Substitutions in an antibody Fv against a GRIP1 PDZ domain

The target is a PDZ domain of rat glutamate receptor-interacting protein 1 (GRIP1): LVEVAKTPGASLGVALTTSVCCNKQVIVIDKIKSASIADRCGALHVGDHILSIDGTSMEYCTLAEATQFLANTTDQVKLEILPHH

The starting antibody Fv has these heavy and light variable domains: VH: EVQLVESGGGLVQPGGSLRLSCAASGFTLSRSFMNWVRQAPGKGLEWVGEIRQFLGIKTTHYAESVKGRFTISRDDSKNSLYLQMNSLKTEDTAVYYCARKILLSMYENGYFGTLDPWGQGTTVTVSS VL: DIVMTQTPLSLSVTPGQPASISCKSSQSLENDFGVSLLNWVLQKPGQSPQRLIYEASKRFSGVPDRFSGSGSGTDFTLKISRVEAEDVGVYYCMQTRGLITFGQGTKLEIK

A model of the two together, with the target as the first chain:
């Protein structure tokens, strides 16, 4: 579990993609913008799987839905992360 | 086995109307960003328009050359995309392709993507 | 709209020789991540267009490594290190930074 503080209106600075793991679509961090909140926090890396955003499971979410959930967070976001991807 | 198959092309007089269809298989069209691109005889590719749906909100965008005359729609029950073409001009003569926008990755205010696949095309000829 | 300008519009190449195609955009194609959203597309004779390069320089799976893309911002180049007979067709640059637009196309022929 990773908690990240956001400035309201600021993006975390991640681009997401999908991959397949164990016959399931998973949401994966594809890119991290340099000097962004995500870059500076040091707990998020390219290839990490995002299992949930603020308690909402990413299982069965489309890429667009996952991206919007992340964009709708305000002053903090809680991410359940599976590292090593 | 993702495929796009266009149909509905033909010969039509200036001022006429025609509806093109694009049948999708191997993916859910309603969850995709879909595009029409045309190619006039002996000419290059010209983007025509896009329909996308994001969190229940459907948006369309059109090239200036067709705005107000062409309408993109879809039928989710048939997994099909449509291009309604009204007030046709001889300049609209072209092969019309449908193409899926692959979203390679996505972020809050944008995406990384390209067009793949493209259908085989359907020919529209506007002539008197 | 972002205007895409290709040069040359036609190219005749002896098999085994290199080819180079330039594409210039009327405004920067860089996004917030510093990545140029420039694609290269090939239309072989009698076929639908197919993808080659994305993000200015990345090859799609199945694209031979003799194809390479370079450039950033507004100036981009597609190079074919050794042209083969199967490479004939029309090459288009296509930007996805805004509403999609294409270059005019560059017809590659074997002489």

Antibody residues carry the prefix H: or L:, and target residues carry none. Numbering runs sequentially along each chain, not by an antibody scheme.

The site spans the target's strands and a helix. In CDR-H3, H:Met106 forms a backbone hydrogen bond with strand residue Leu16 and rests against Leu63, Ala64 and Thr67 of the helix. CDR-H2 meets that helix around Gln68, while L:Phe33 of CDR-L1 covers Gly13 to Ala15 and Lys31 to Lys33.

All structures and binding effects here come from computation, not experiment. Each step alters the template, meaning the best design so far.

1. What happens when L:F33Y adds a hydroxyl to the CDR-L1 ring? Result: The substitution is predicted to weaken binding greatly. Phenylalanine lies across Val14, Ala15, Ile32 and their neighbours, whereas the tyrosine variant cannot be placed reliably. A polar group may be unwelcome on this patch.

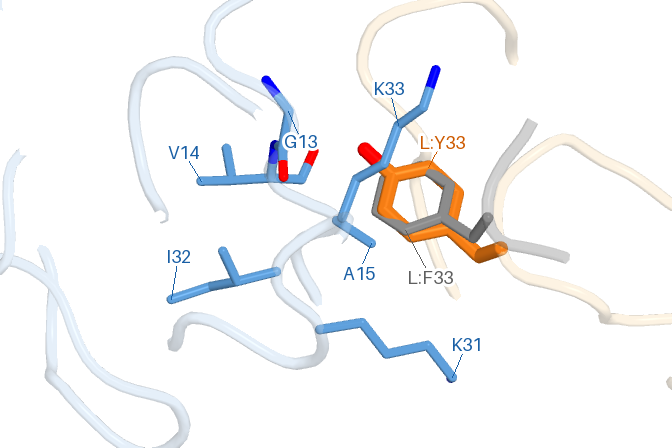
L:F33Y beside Gly13 to Ala15 and Lys31 to Lys33, with the old side chain gray, the new one orange and target residues blue. The close-ups each come from a single predicted structure, whose polar contacts are dashed; the text follows the consensus of the predictions, so the two can differ.

2. Suppose H:E108D shortens an acid in CDR-H3 while L:F33G removes the ring: what follows? Result: Predicted binding falls sharply. The template's glutamate touches Ala71 and its ring covers the strands, but the variant has no dependable pose. Losing the ring's surface is a plausible cause, though the two effects cannot be separated.

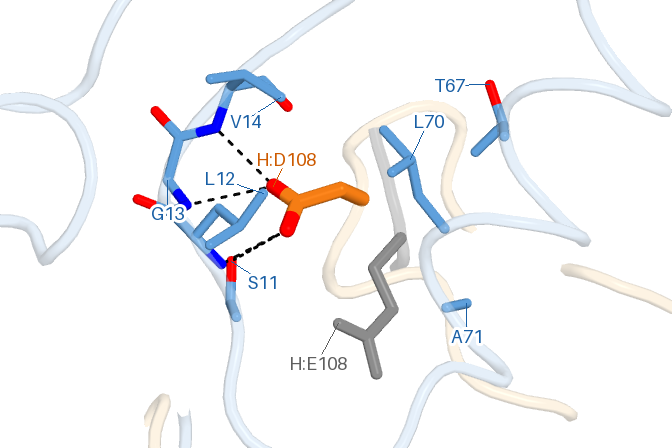
H:E108D near Ser11, Leu70 and Ala71.

3. How does a smaller CDR-H3 residue, H:Y107S, fare with a longer CDR-L1 acid, L:D32E? Result: The pair is predicted to strengthen binding, and both enter the template. Serine keeps tyrosine's contact with Ala15. Glutamate forms a salt bridge with Lys33, which aspartate only grazes, and H:Arg31 gains one with Glu65. Better charge pairing may contribute, but neither substitution can be credited alone.

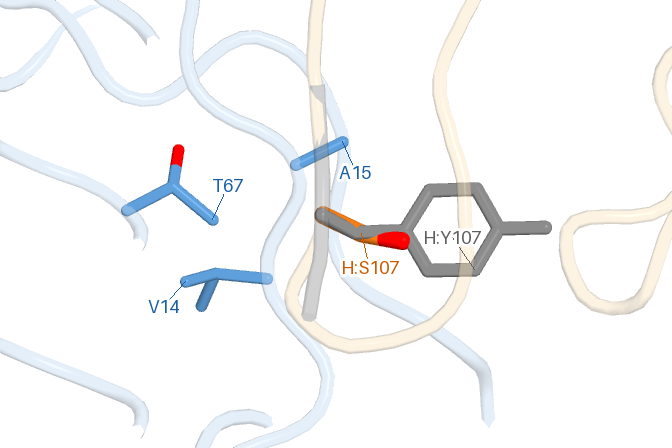
H:Y107S with Val14, Ala15 and Thr67.

4. What do H:F54N and H:M106F do along the helix? Result: Together they are expected to weaken binding severely. In the template, H:Phe54 lies against Ala64 and Gln68, and methionine also touches Ala64. The variant's position is uncertain. Asparagine offers less nonpolar surface, and a rigid ring may not fit where methionine bends.

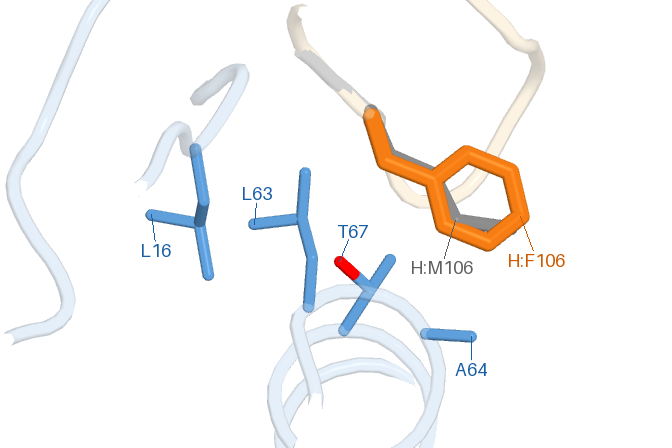
H:M106F among Leu16, Leu63, Ala64 and Thr67.

5. Does the extra methyl of H:S107T matter? Result: It is predicted to weaken binding, so serine stays. Threonine still touches Ala15, but H:Phe112 loses its contact there, and the bridge from L:Glu32 to Lys33 breaks. The added bulk may displace neighbouring residues.

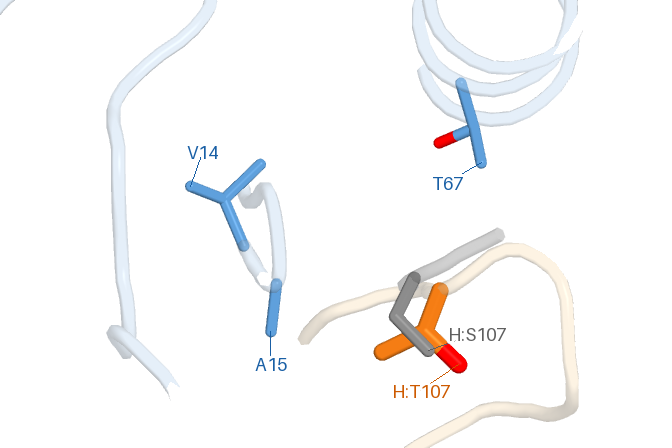
H:S107T beside Val14, Ala15 and Thr67.

6. What if H:E108I removes a charge and L:F33K introduces one? Result: Computed binding is far weaker. The template's glutamate meets Ser11, Leu70 and Ala71, and no trustworthy arrangement emerges for the variant. Lysine in place of the ring could repel Lys31 and Lys33, although either substitution may be responsible.

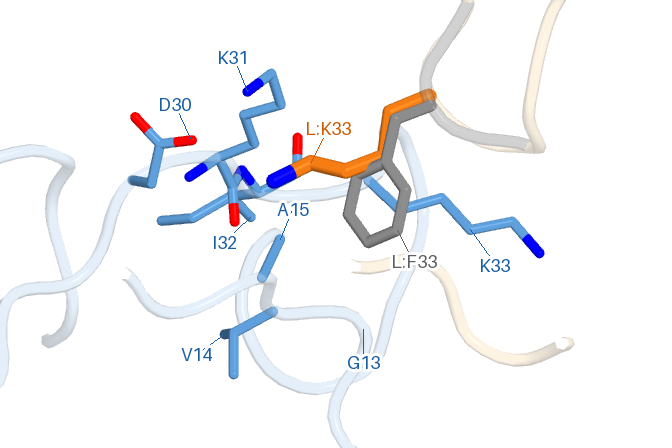
L:F33K overlaid on the template's pose, near Ala15, Lys31 and Lys33.

7. Can methionine stand in for glutamate, as H:E108M alone? Result: A large loss of binding is predicted. The variant cannot be positioned with confidence, leaving the contacts with Ser11, Leu70 and Ala71 in doubt. Since methionine has similar reach, glutamate's charge or polarity probably matters.

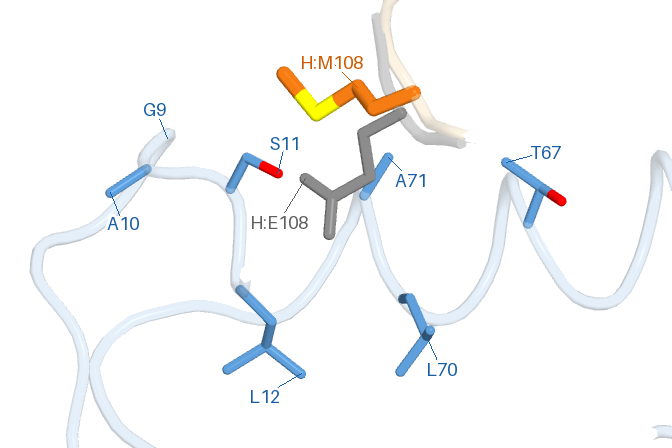
H:E108M with Ser11, Leu12, Leu70 and Ala71.

8. What comes of H:S105Y in CDR-H3 together with the reversal L:E32D? Result: This combination is predicted to weaken binding greatly. In the template, serine hydrogen-bonds to Asp30 and glutamate pairs with Lys33. The variant has no settled pose. Tyrosine may crowd the strands, and the shorter acid may fall short of the lysine.

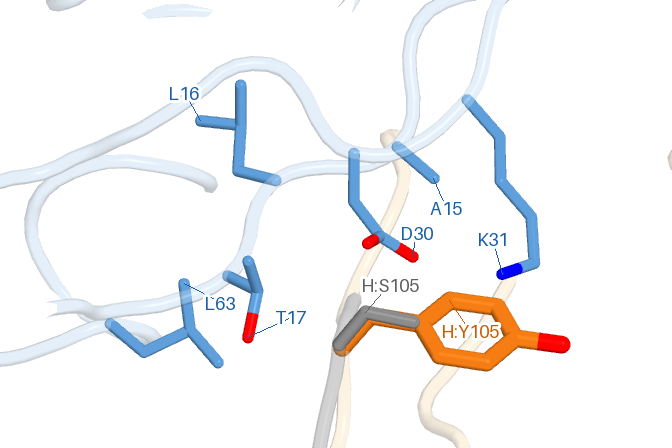
H:S105Y near Leu16, Thr17 and Asp30.

9. How does trading a CDR-H3 ring for a branched chain, H:F112I, turn out? Result: Predicted binding strengthens, and isoleucine joins the template. Phenylalanine leans on Ala15 and Lys31, while isoleucine only brushes Lys31. Salt bridges from L:Glu32 to Lys33 and L:Glu55 to Lys31 disappear, but so does the close approach of L:Lys58 to Lys31. Relief of that repulsion may help, though the contacts do not fully explain the gain.

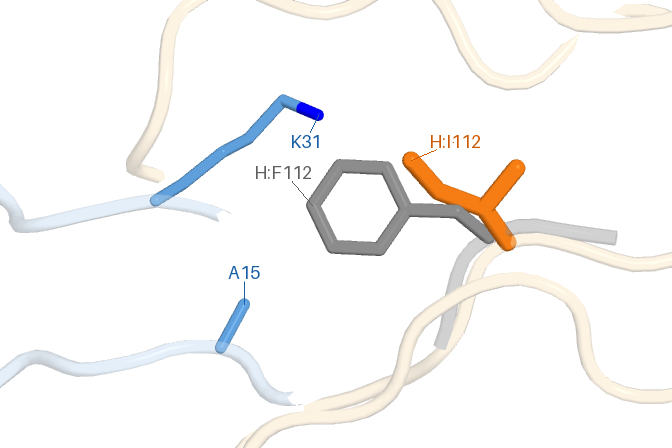
H:F112I beside Ala15 and Lys31.

10. What does another acid in CDR-L1, L:G34D, bring? Result: Binding is predicted to stay about the same, and the template keeps glycine. Neither residue makes lasting contact with the target, which probably explains the indifference.

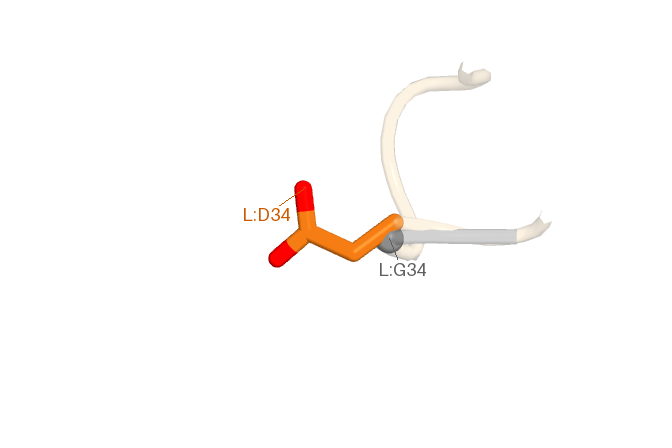
L:G34D, with no target residue close enough to draw.

11. What happens when H:R31S in CDR-H1 accompanies L:F33Y? Result: Modelled binding drops steeply. Arginine hydrogen-bonds to the Tyr60 backbone, touches Thr62 and pairs with Glu65, all of which serine gives up. H:Phe33 and H:Phe54 also leave Ala64, and H:Leu55 leaves Phe69. Tyrosine keeps the ring's contacts and adds Gly13 and Val14, and the light-chain salt bridges return. A looser hold on the helix may outweigh these gains, but step 1 makes tyrosine a suspect too.

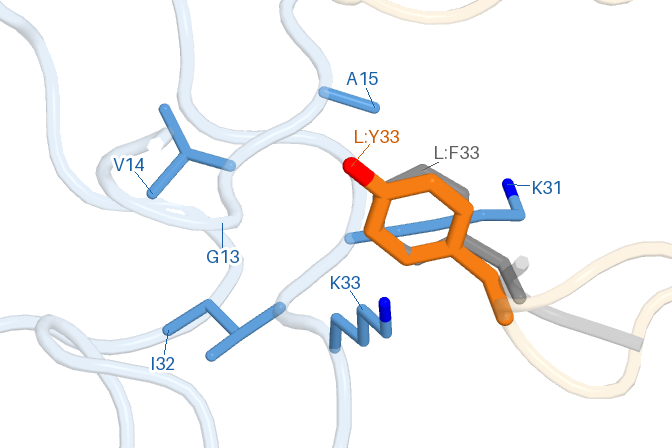
L:F33Y with Gly13 to Ala15 and Lys31 to Lys33.

12. And if H:F54I in CDR-H2 comes with H:L104P in CDR-H3? Result: The pair is predicted to weaken binding greatly. Isoleucine retains the contacts with Ala64, Glu65 and Gln68, proline retains the backbone hydrogen bond to Thr17, and L:Glu55 regains its bridge to Lys31. The contacts do not explain the loss, though proline might strain the loop.

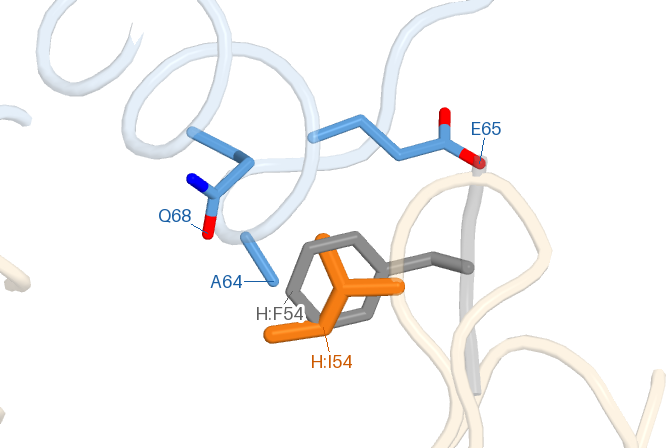
H:F54I against Ala64, Glu65 and Gln68.

13. How does CDR-H3 respond to H:M106T with H:E108H? Result: Much weaker binding is expected. The template's methionine reaches the helix, and its glutamate now forms a salt bridge with Lys6. No reliable pose is available for the variant, but threonine lacks that reach and histidine lacks that negative charge, so both may contribute.

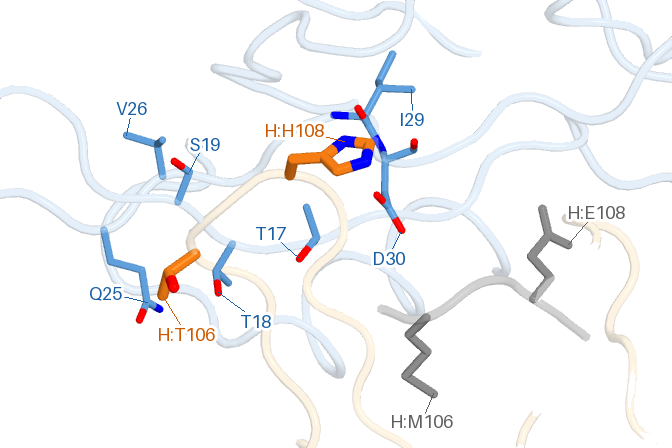
H:E108H and H:M106T overlaid on the template's pose, with Thr17, Gln25, Ile29 and Asp30.

14. What does H:M106Y do by itself? Result: It is predicted to weaken binding severely. Methionine sits between Leu16 and the helix, whereas the tyrosine variant finds no convincing placement. The space by Leu63, Ala64 and Thr67 seems to suit a slender, flexible, nonpolar chain.

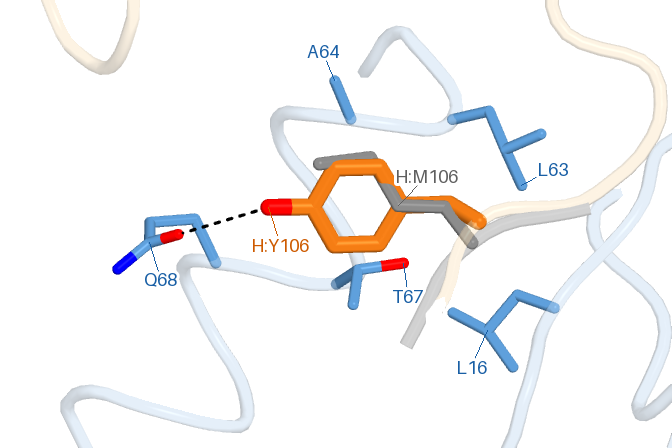
H:M106Y among Leu16, Leu63, Ala64, Thr67 and Gln68.

15. What about H:L104V together with the long, charged side chain of H:M106R? Result: Computed binding falls far below the template's. With the variant's position unresolved, the backbone bonds to Thr17 and Leu16 cannot be confirmed. A charge in methionine's largely nonpolar surroundings is probably costly, though valine's share is unknown.

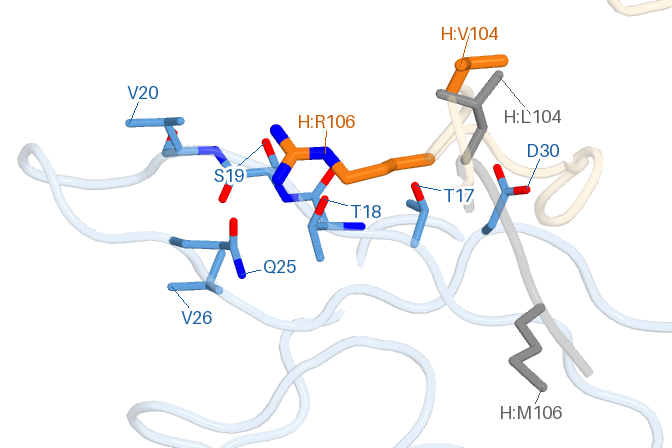
H:M106R and H:L104V overlaid on the template's pose, with Thr17, Val20, Gln25 and Asp30.

16. Do the more polar residues of H:L55D and L:V35T shift the balance? Result: Predicted binding is essentially unchanged, and neither is kept. Aspartate gives up leucine's contacts with Gln68 and Phe69, and H:Phe54 leaves Ala64. Threonine hydrogen-bonds to Lys31, which valine simply rests against. These effects may cancel, or each may be small.

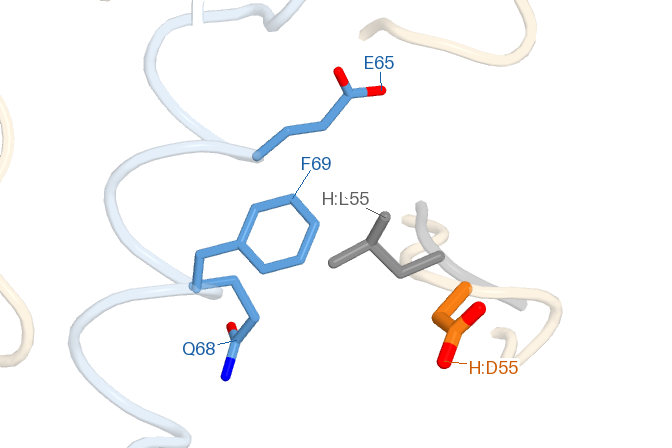
H:L55D near Glu65, Gln68 and Phe69.

17. How does H:F54I behave alone? Result: It is predicted to strengthen binding and enters the template. Isoleucine keeps Ala64 and Gln68, while the Glu65 contact passes to H:Leu55. The smaller side chain may let CDR-H2 settle better on the helix. This points to H:L104P, alone or in combination, as the liability in step 12.

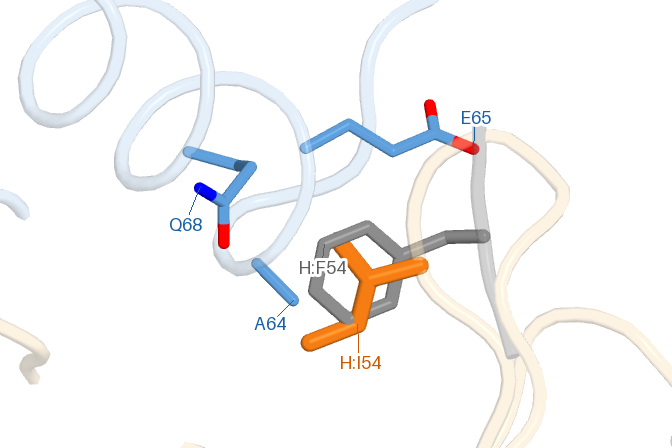
H:F54I beside Ala64, Glu65 and Gln68.

18. What follows when H:S105R puts a positive charge in CDR-H3? Result: The substitution is predicted to weaken binding greatly, so serine stays. Serine hydrogen-bonds to Asp30 and the Leu16 backbone. Arginine forms a salt bridge with Asp30 but loses the bond to Leu16. As with tyrosine here, bulk may be the problem, even with a complementary charge.

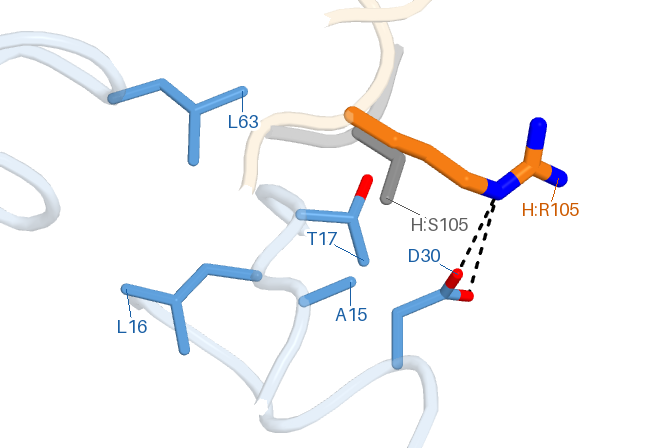
H:S105R with Leu16, Thr17 and Asp30.

The best design of the series carries H:F54I, H:Y107S, H:F112I and L:D32E, and is predicted to bind far more strongly than the start: VH: EVQLVESGGGLVQPGGSLRLSCAASGFTLSRSFMNWVRQAPGKGLEWVGEIRQILGIKTTHYAESVKGRFTISRDDSKNSLYLQMNSLKTEDTAVYYCARKILLSMSENGYIGTLDPWGQGTTVTVSS VL: DIVMTQTPLSLSVTPGQPASISCKSSQSLENEFGVSLLNWVLQKPGQSPQRLIYEASKRFSGVPDRFSGSGSGTDFTLKISRVEAEDVGVYYCMQTRGLITFGQGTKLEIK

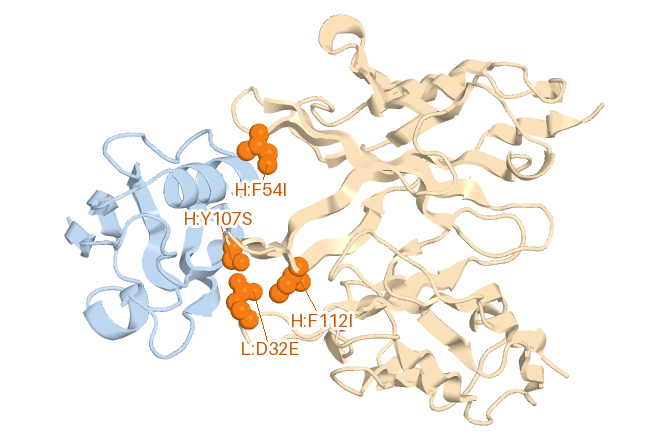
The whole final complex, with the target pale blue, the antibody pale orange and side chains that differ from the start as orange spheres.

What, then, does this target want from a binder? The predictions favor a CDR-H3 whose backbone bonds to Leu16 and Thr17, with flexible, nonpolar H:Met106 reaching the helix. Around it they favor small H:Ser105 toward Asp30, small H:Ser107 over Ala15 and acidic H:Glu108 near Ser11 and Ala71.

On the helix side, they favor aliphatic H:Ile54 against Ala64 and Gln68, and probably positive H:Arg31 opposite Glu65. On the strand side, they favor the plain ring of L:Phe33 and isoleucine over phenylalanine at H:112. L:Glu32 sits by Lys33, although its separate benefit is untested. Position L:34 appears tolerant, as do H:55 and L:35 when changed together.

The predictions argue against bulk at H:105, rings at H:106, a nonpolar residue at H:108 and tyrosine at L:33. With less certainty, because the substitutions come in pairs, they also disfavor proline at H:104, short or charged residues at H:106, and glycine or lysine at L:33. Here, side-chain fit appears to count for more than an extra salt bridge.